Mutating a minibinder against a bacterial nucleotidyltransferase domain protein

The binder covers a mostly helical surface near the C-terminus of its target, a bacterial polymerase beta nucleotidyltransferase domain-containing protein. Aliphatic and aromatic side chains lie there among polar and charged ones.

Target sequence: MYNYFMDKYSPKLNNLFSQFEEIKIVYLFGSQATKRTAPLSDYDFALYLDPKITVNRKKEIMLTLIAEISKILQTNKIDLILLNDSIFPLLKFNILKEGILIYQKSPYKILVESAIYNEYFDFKVFSQSYSL

Starting binder, a helical design of 64 residues: SEARYETFGEFLARAKERFGPEGAQEIATKFSELKDRAEDDPDLREAVRELTRDLERELEELAR

Computed backbone of the complex, before any changes:
């Protein structure tokens, strides 16, 4: 069954994301990914950006995306996180398992997901060592 | 081994056409590492199966 969010907003969001060469992959997660939507629901986006961009360009992109996504969704309850960050391995794993891929430049789905699953494996082994 | 390289060699050739030499090499490295780890992890094994289907679809599009 199709997600209402994907039918209504995906074309506009994909058009927005395609304007930035630096945006390689985008997932929707959180309450919208579970199909519990309301006008006050949080929209959580996880992005993978070109790792070679400057800090200033990254900041510019993130601010622009917050503004443009807020216009498209008609809400300011937008959260953006970066999959590029090396923290939150369980969060990233859950985004891949339960989130919705809404945009990618091929082959970034394969590259990003492989890296995240490898990071998850490393964290799982580390956690088992400490749990004993 | 040779069997892995034959399939892997076909993958690399098609991936270079689609994704360039650097993209192809990064995919090969990351995906091969994940497949090795998935042999003993049920959660990763399912993830690898899904990614393998995605990769095969990408390569089939190149073959057309």
């Amino acid at each position: 069954m199709y997600n209402y969010f994907m039918d209504k907003y995906s074309p506009k969001l994909n058009n927005l994301f395609s304007q930035f060469e630096e945006i390689k992959i985008v997932y929707l997660f959180g309450s919208q990914a579970t199909k519990r939507t309301a006008p006050l629901s949080d929209y959580d986006f996880a992005l993978y950006l070109d790792p070679k961009i400057t800090v200033n360009r990254k900041k510019e992109i993130m601010l622009t995306l917050i503004a443009e996504i807020s216009k498209i969704l008609q809400t300011n309850k937008i959260d953006l996180i970066l999959l590029n960050d090396s923290i939150f391995p369980l969060l990233k794993f859950n985004i891949l398992k339960e989130g919705i891929l809404i945009y990618q430049k091929s082959p970034y789905k394969i590259l990003v997901e492989s890296a995240i699953y490898n990071e998850y494996f490393d964290f799982k082994v580390f956690s088992q060592s400490y749990s004993l | 081994s040779e069997a892995r390289y034959e399939t892997f060699g076909e993958f690399l050739a098609r991936a270079k056409e689609r994704f360039g030499p650097e993209g192809a090499q990064e995919i090969a490295t990351k995906f091969s590492e994940l497949k090795d780890r998935a042999e003993d992890d049920p959660d990763l094994r399912e993830a690898v199966r899904e990614l393998t289907r995605d990769l095969e679809r990408e390569l089939e599009e190149l073959a057309r």

On the target, the surface runs from loop residues S106 and P107 along a helix spanning Y108 to K124, with F93 nearby. All structures and binding effects described here are computed, and none is measured. The starting design has no reliably modelled position on the target and serves as the first running best.

Step 1. D43E, in binder helix 3, leaves predicted affinity about where it was. Neither design can be placed on the target with confidence, so there are no contacts by which to judge the longer acidic side chain. The starting design remains the running best.

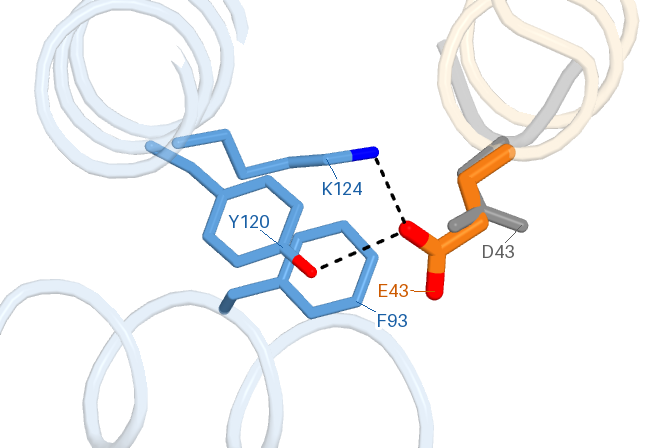
D43E is shown near target F93, Y120 and K124, with the old side chain in gray, the new one in orange and target residues in blue. Each close-up shows one of several predicted models, with close polar atoms joined by dashes; the discussion ignores those that don't recur across predictions.

Step 2. L55I, in helix 3, is predicted to boost binding greatly. The binder now takes a well-defined position, with its I55 resting against target I110. Isoleucine is the same size as leucine but branches closer to the backbone, which may fit this hydrophobic spot better, although that contact hardly explains so large a change. L55I is carried forward.

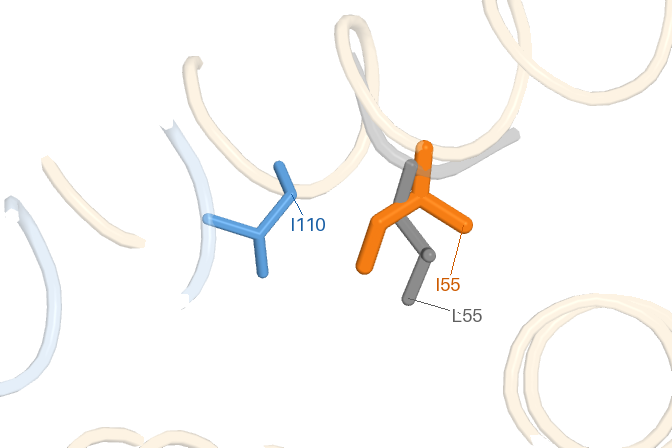
L55I is shown beside target I110.

Step 3. L51V, also in helix 3, underperforms the running best in silico. Binder L51 lies against target I110, E113 and Y117, and the shorter valine no longer reaches I110. Contacts shift elsewhere too, including a new hydrogen bond from binder E50 to target Y117, but they apparently do not repay the lost hydrophobic coverage. Leucine stays.

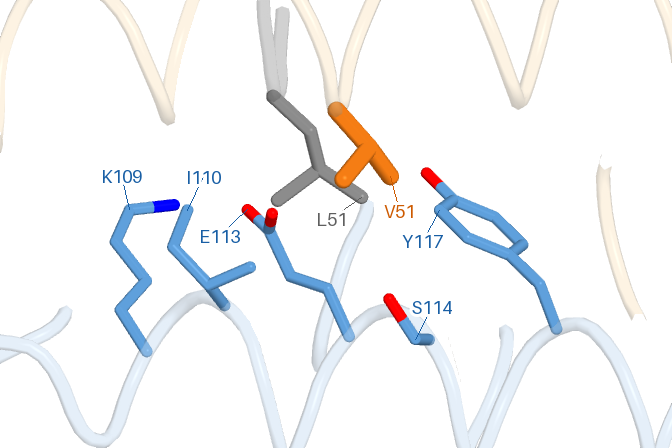
L51V appears with target K109, I110, E113, S114 and Y117.

Step 4. With R37M, in helix 2, predicted affinity falls sharply. Binder R37 hydrogen-bonds to the side chain and backbone of target N118, leans on F121 and forms a salt bridge with D122. Methionine offers a long nonpolar chain without the charge or hydrogen-bond donors, a likely reason why this variant has no dependable placement. It is dropped.

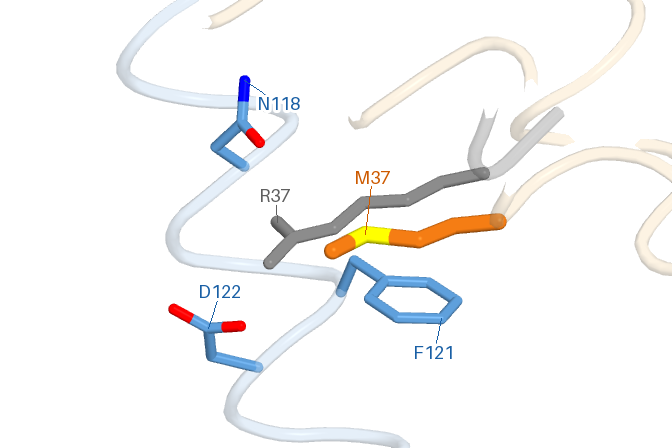
R37M is drawn with target N118, F121 and D122.

Step 5. R37K, at the same position, is predicted to be tolerated, with little change either way. Lysine keeps the salt bridge to target D122, the contact with F121 and a hydrogen bond to N118, though not the one to its backbone. Set beside methionine, this suggests that a long, positively charged donor is what matters here. The running best keeps arginine.

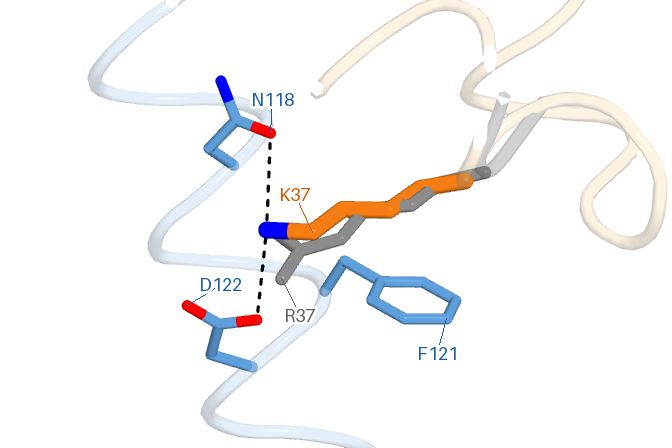
R37K is drawn with target N118, F121 and D122.

Step 6. E58D, in helix 3, is predicted to diminish binding. Both acids hydrogen-bond to target S106, but in the variant binder F19 loses its contact with that serine. The shorter aspartate may keep its bond only at some cost to the fit around the target loop. Glutamate is retained.

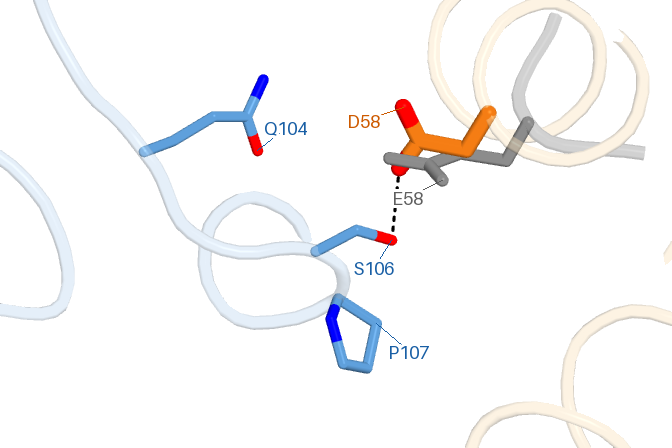
E58D is shown near target Q104, S106 and P107.

Step 7. D41K, in the loop between helices 2 and 3, is predicted to be harmful. Binder D41 forms a salt bridge with target K124, whereas lysine settles against target F121. Binder R37 also loses a hydrogen bond to target N118, while binder R18 gains one to the backbone of target S106. Replacing an attractive charge pair with like charges probably explains the decline, and D41 stays.

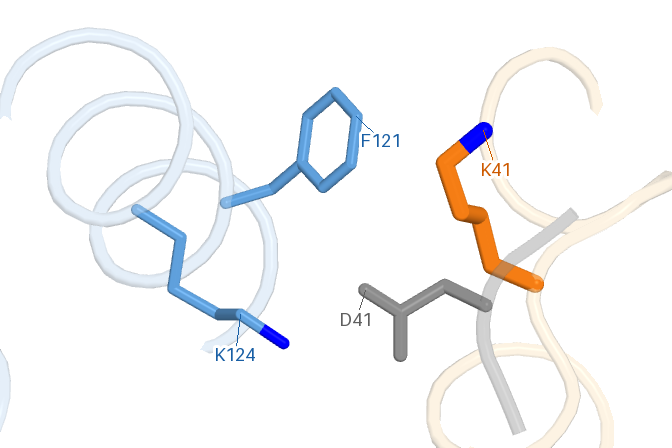
D41K appears beside target F121 and K124.

Step 8. D43E, now on the design carrying L55I, outperforms the running best in silico. Aspartate touches target F93 and hydrogen-bonds to Y120. Glutamate gives up F93, keeps the hydrogen bond, lies against Y120 and reaches target K124 to form a salt bridge. The extra methylene seems to pay off only once the binder has a defined position, which would account for the neutral result in step 1. D43E is carried forward.

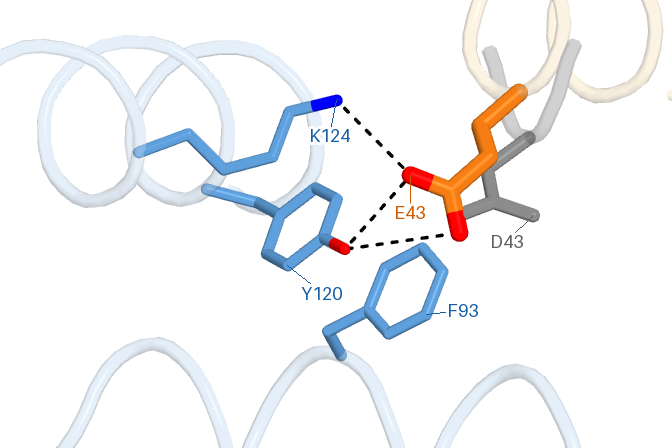
D43E is shown with target F93, Y120 and K124.

Step 9. Predicted affinity falls with L51I in helix 3. Isoleucine meets target I110, E113 and Y117 just as leucine does, and other binder residues even gain contacts, so the contacts do not explain the result. Valine and isoleucine both branch at the beta carbon, and that shape may suit this helical position poorly. L51 stays.

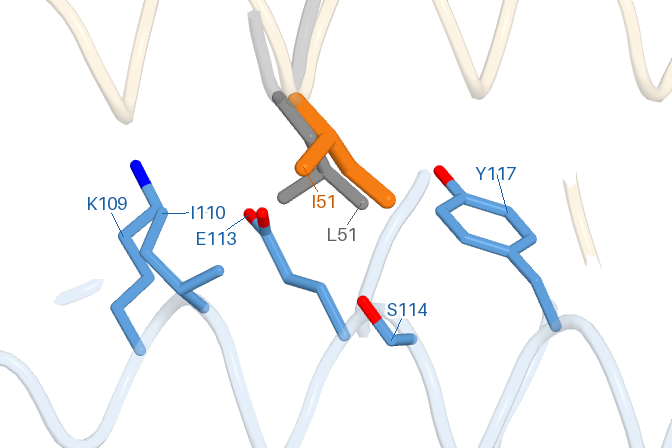
L51I appears with target K109, I110, E113, S114 and Y117.

Step 10. G23K, in helix 2, is predicted to be advantageous. Glycine makes no consistent contact, and lysine only grazes target P107, Y108 and L111. Nearby contacts rearrange: binder E58 shifts from target P107 to I110, binder F11 leaves P107, and binder L51 leaves I110. These changes offer no clear explanation, so some of the benefit may come from lysine favoring a helix more than glycine does. G23K joins the running best.

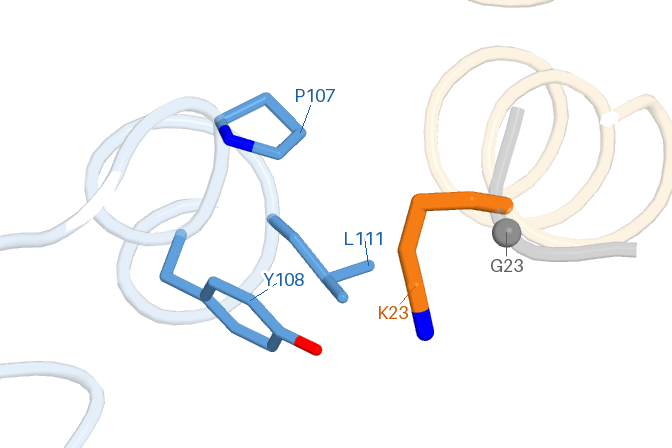
G23K is drawn near target P107, Y108 and L111.

Step 11. L44A, in helix 3, is predicted to be severely damaging. Binder L44 sits against the ring of target F121, and with only a methyl group in its place the binder can no longer be positioned reliably. The leucine seems to provide a hydrophobic anchor at this end of the interface, and it is retained.

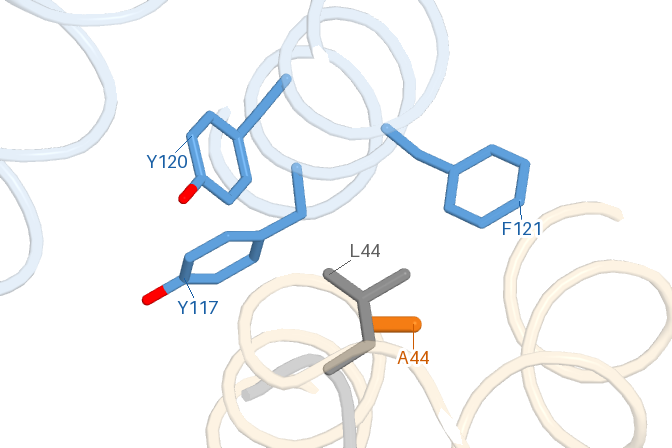
L44A is shown with target Y117, Y120 and F121, with the variant laid onto the earlier design's pose.

Step 12. A47W, a turn further along helix 3, underperforms in silico by a wide margin. Alanine lies against target Y117. Tryptophan keeps that contact and extends to target F93 and K97, but binder E43 loses its hydrogen bond to target Y120. The bulky indole may disturb a close approach that alanine allows, despite touching more of the target. A47 stays.

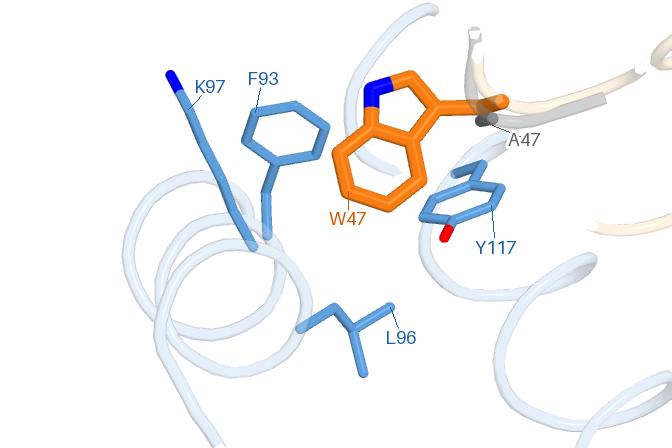
A47W appears among target F93, L96, K97 and Y117.

Step 13. L44Y, in helix 3, is predicted to diminish binding greatly. Tyrosine keeps leucine's contact with target F121, adds Y117 and hydrogen-bonds to the F121 backbone, so the contacts alone do not account for the loss. Together with the alanine result, this suggests a space suited to a medium-sized aliphatic side chain. Leucine is kept.

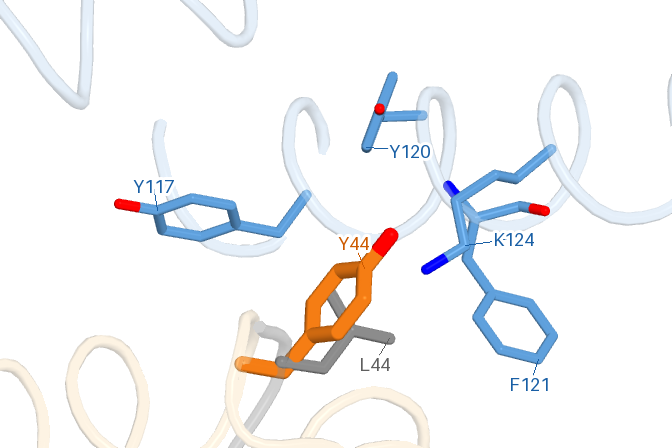
L44Y is shown with target Y117, Y120, F121 and K124.

Step 14. With L34H, in helix 2, predicted affinity falls steeply. Binder L34 rests on target Y117, while the histidine variant has no trustworthy modelled position. A polar imidazole is probably a poor substitute for leucine where the binder closes over this aromatic ring. The mutation is discarded.

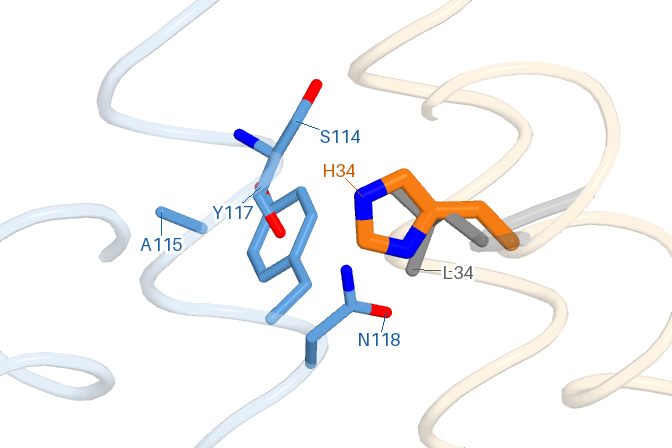
L34H is drawn beside target S114, A115, Y117 and N118.

Step 15. F31M, in helix 2, is predicted to be harmful. Either side chain only brushes target S114, but the surroundings change. Helix 2 gains contacts with the target, while binder F11 and E58 lose target I110 and binder F19 loses target S106. The phenylalanine may act mainly within the binder, holding its helices in register. F31 stays.

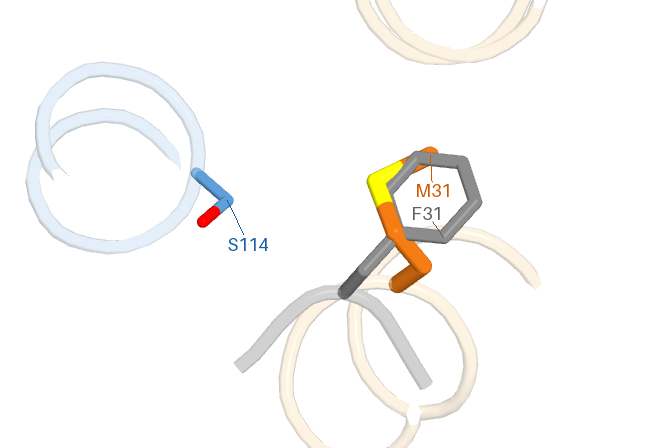
F31M is shown near target S114.

Step 16. K30Q, in helix 2, is predicted to be helpful. Lysine touches target A115 and hydrogen-bonds through its own backbone to target N118. Glutamine preserves both, adds a side-chain hydrogen bond to N118 and also meets S114. Binder L34 now reaches target S114, and binder L44 regains target Y117. A neutral amide plausibly suits this uncharged patch better than lysine does. K30Q is carried forward.

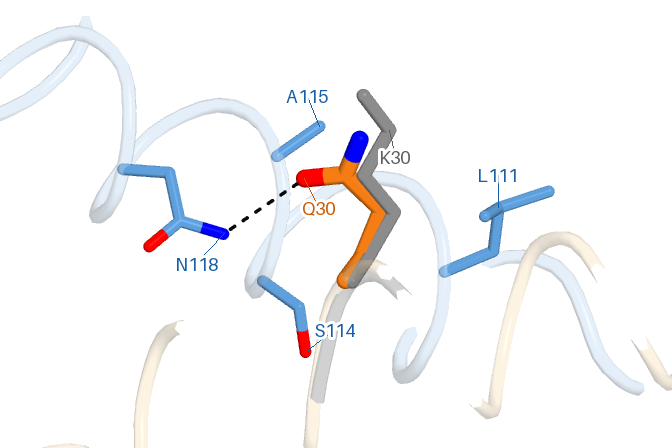
K30Q appears with target L111, S114, A115 and N118.

Step 17. E33M, in helix 2, is predicted to be harmless but brings no clear gain. Methionine lies against target N118 as glutamate does, and no other contact changes. The negative charge therefore seems dispensable here. The running best keeps E33.

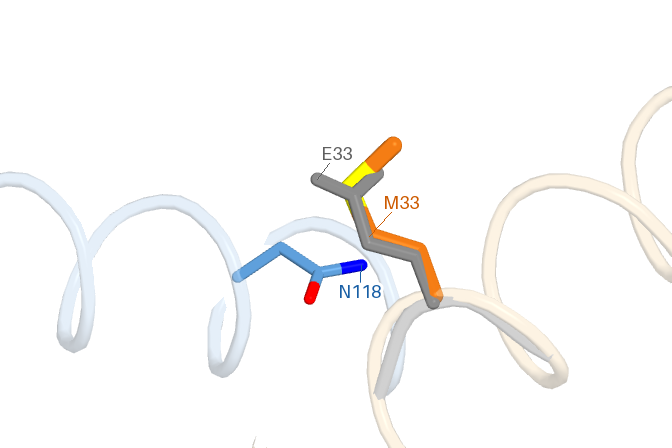
E33M is drawn beside target N118.

Step 18. E26W, in helix 2, underperforms the running best in silico. Both side chains contact target L111, so the large ring gains no new partner, while binder L44 loses target Y117 further along the interface. The local contacts leave the cause unclear, though the added bulk may shift how the binder sits. Glutamate stays.

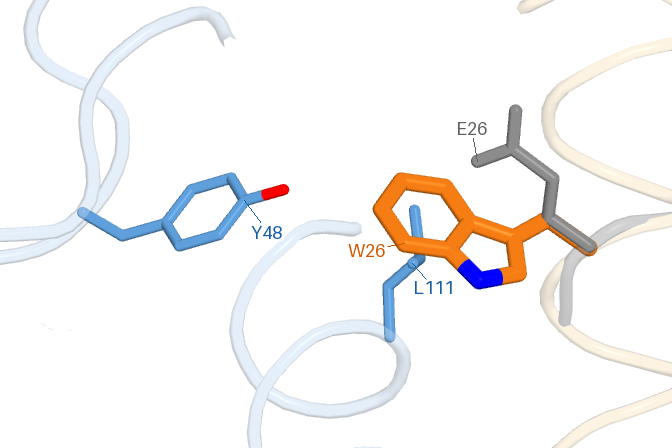
E26W is shown with target Y48 and L111.

Step 19. With E33S, in helix 2, predicted affinity is essentially unchanged. Serine hydrogen-bonds to target N118, where glutamate simply rests against it, and the backbone of binder L34 gains a hydrogen bond to the same asparagine. With glutamate, methionine and serine faring alike, this position appears permissive. The mutation is not carried forward.

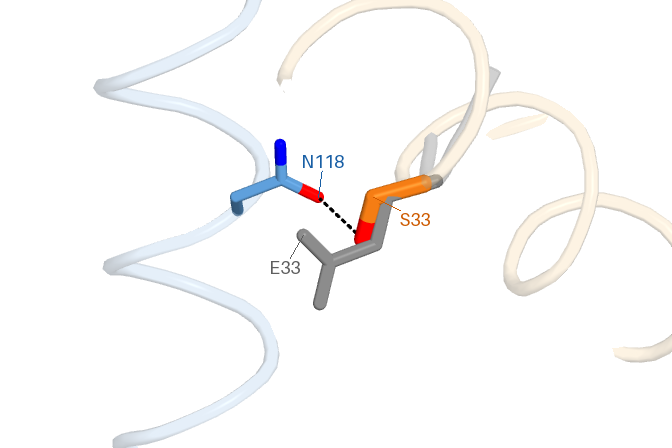
E33S is drawn beside target N118.

The overall best design is the one reached in step 16, G23K/K30Q/D43E/L55I. It far outperforms the starting design in silico, and its interface is predicted with confidence.

Final binder sequence: SEARYETFGEFLARAKERFGPEKAQEIATQFSELKDRAEDDPELREAVRELTRDIERELEELAR

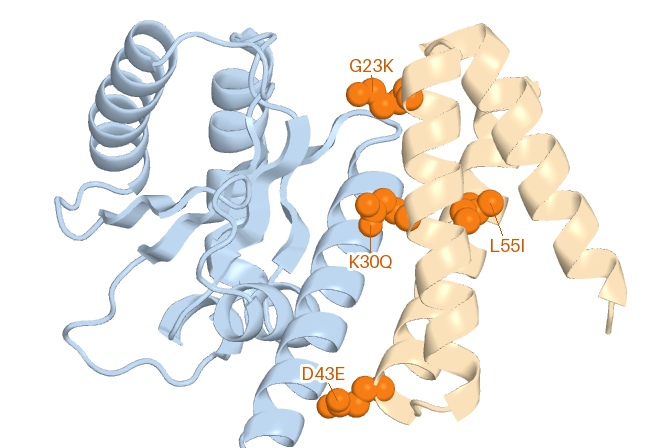
The whole final complex is shown with the target in pale blue, the binder in pale orange and the side chains of G23K/K30Q/D43E/L55I as orange spheres.

The predictions favor a binder that covers target I110, Y117 and F121 with closely fitted aliphatic side chains. On the binder, that means isoleucine at 55 against target I110, leucines at 34 and 51 and a small alanine at 47 against target Y117, and leucine at 44 against target Y117 and F121. Shape appears to matter even at equal size, since isoleucine is preferred at 55 and leucine at 51.

Around this hydrophobic center, the predictions favor matched polar groups with enough reach. Binder position 37 suits arginine or lysine, facing target N118 and D122. Binder D41 and E43 pair with target K124, and E43 also bonds to target Y120. Binder Q30 offers an amide to target N118, and glutamate is preferred to aspartate at 58, beside target S106. Lysine at binder position 23 and phenylalanine at 31 are favored too, possibly for their effects on the binder's own fold, while position 33 accepts each side chain tried.

The changes to avoid, by these predictions, are removing the positive charge at binder position 37, reversing the charge at 41, putting a polar ring at 34, shrinking or enlarging the leucine at 44, adding beta branching at 51, and placing tryptophan at 26 or 47. Added contacts alone are a poor guide, because several variants that touch more of the target have lower predicted affinity.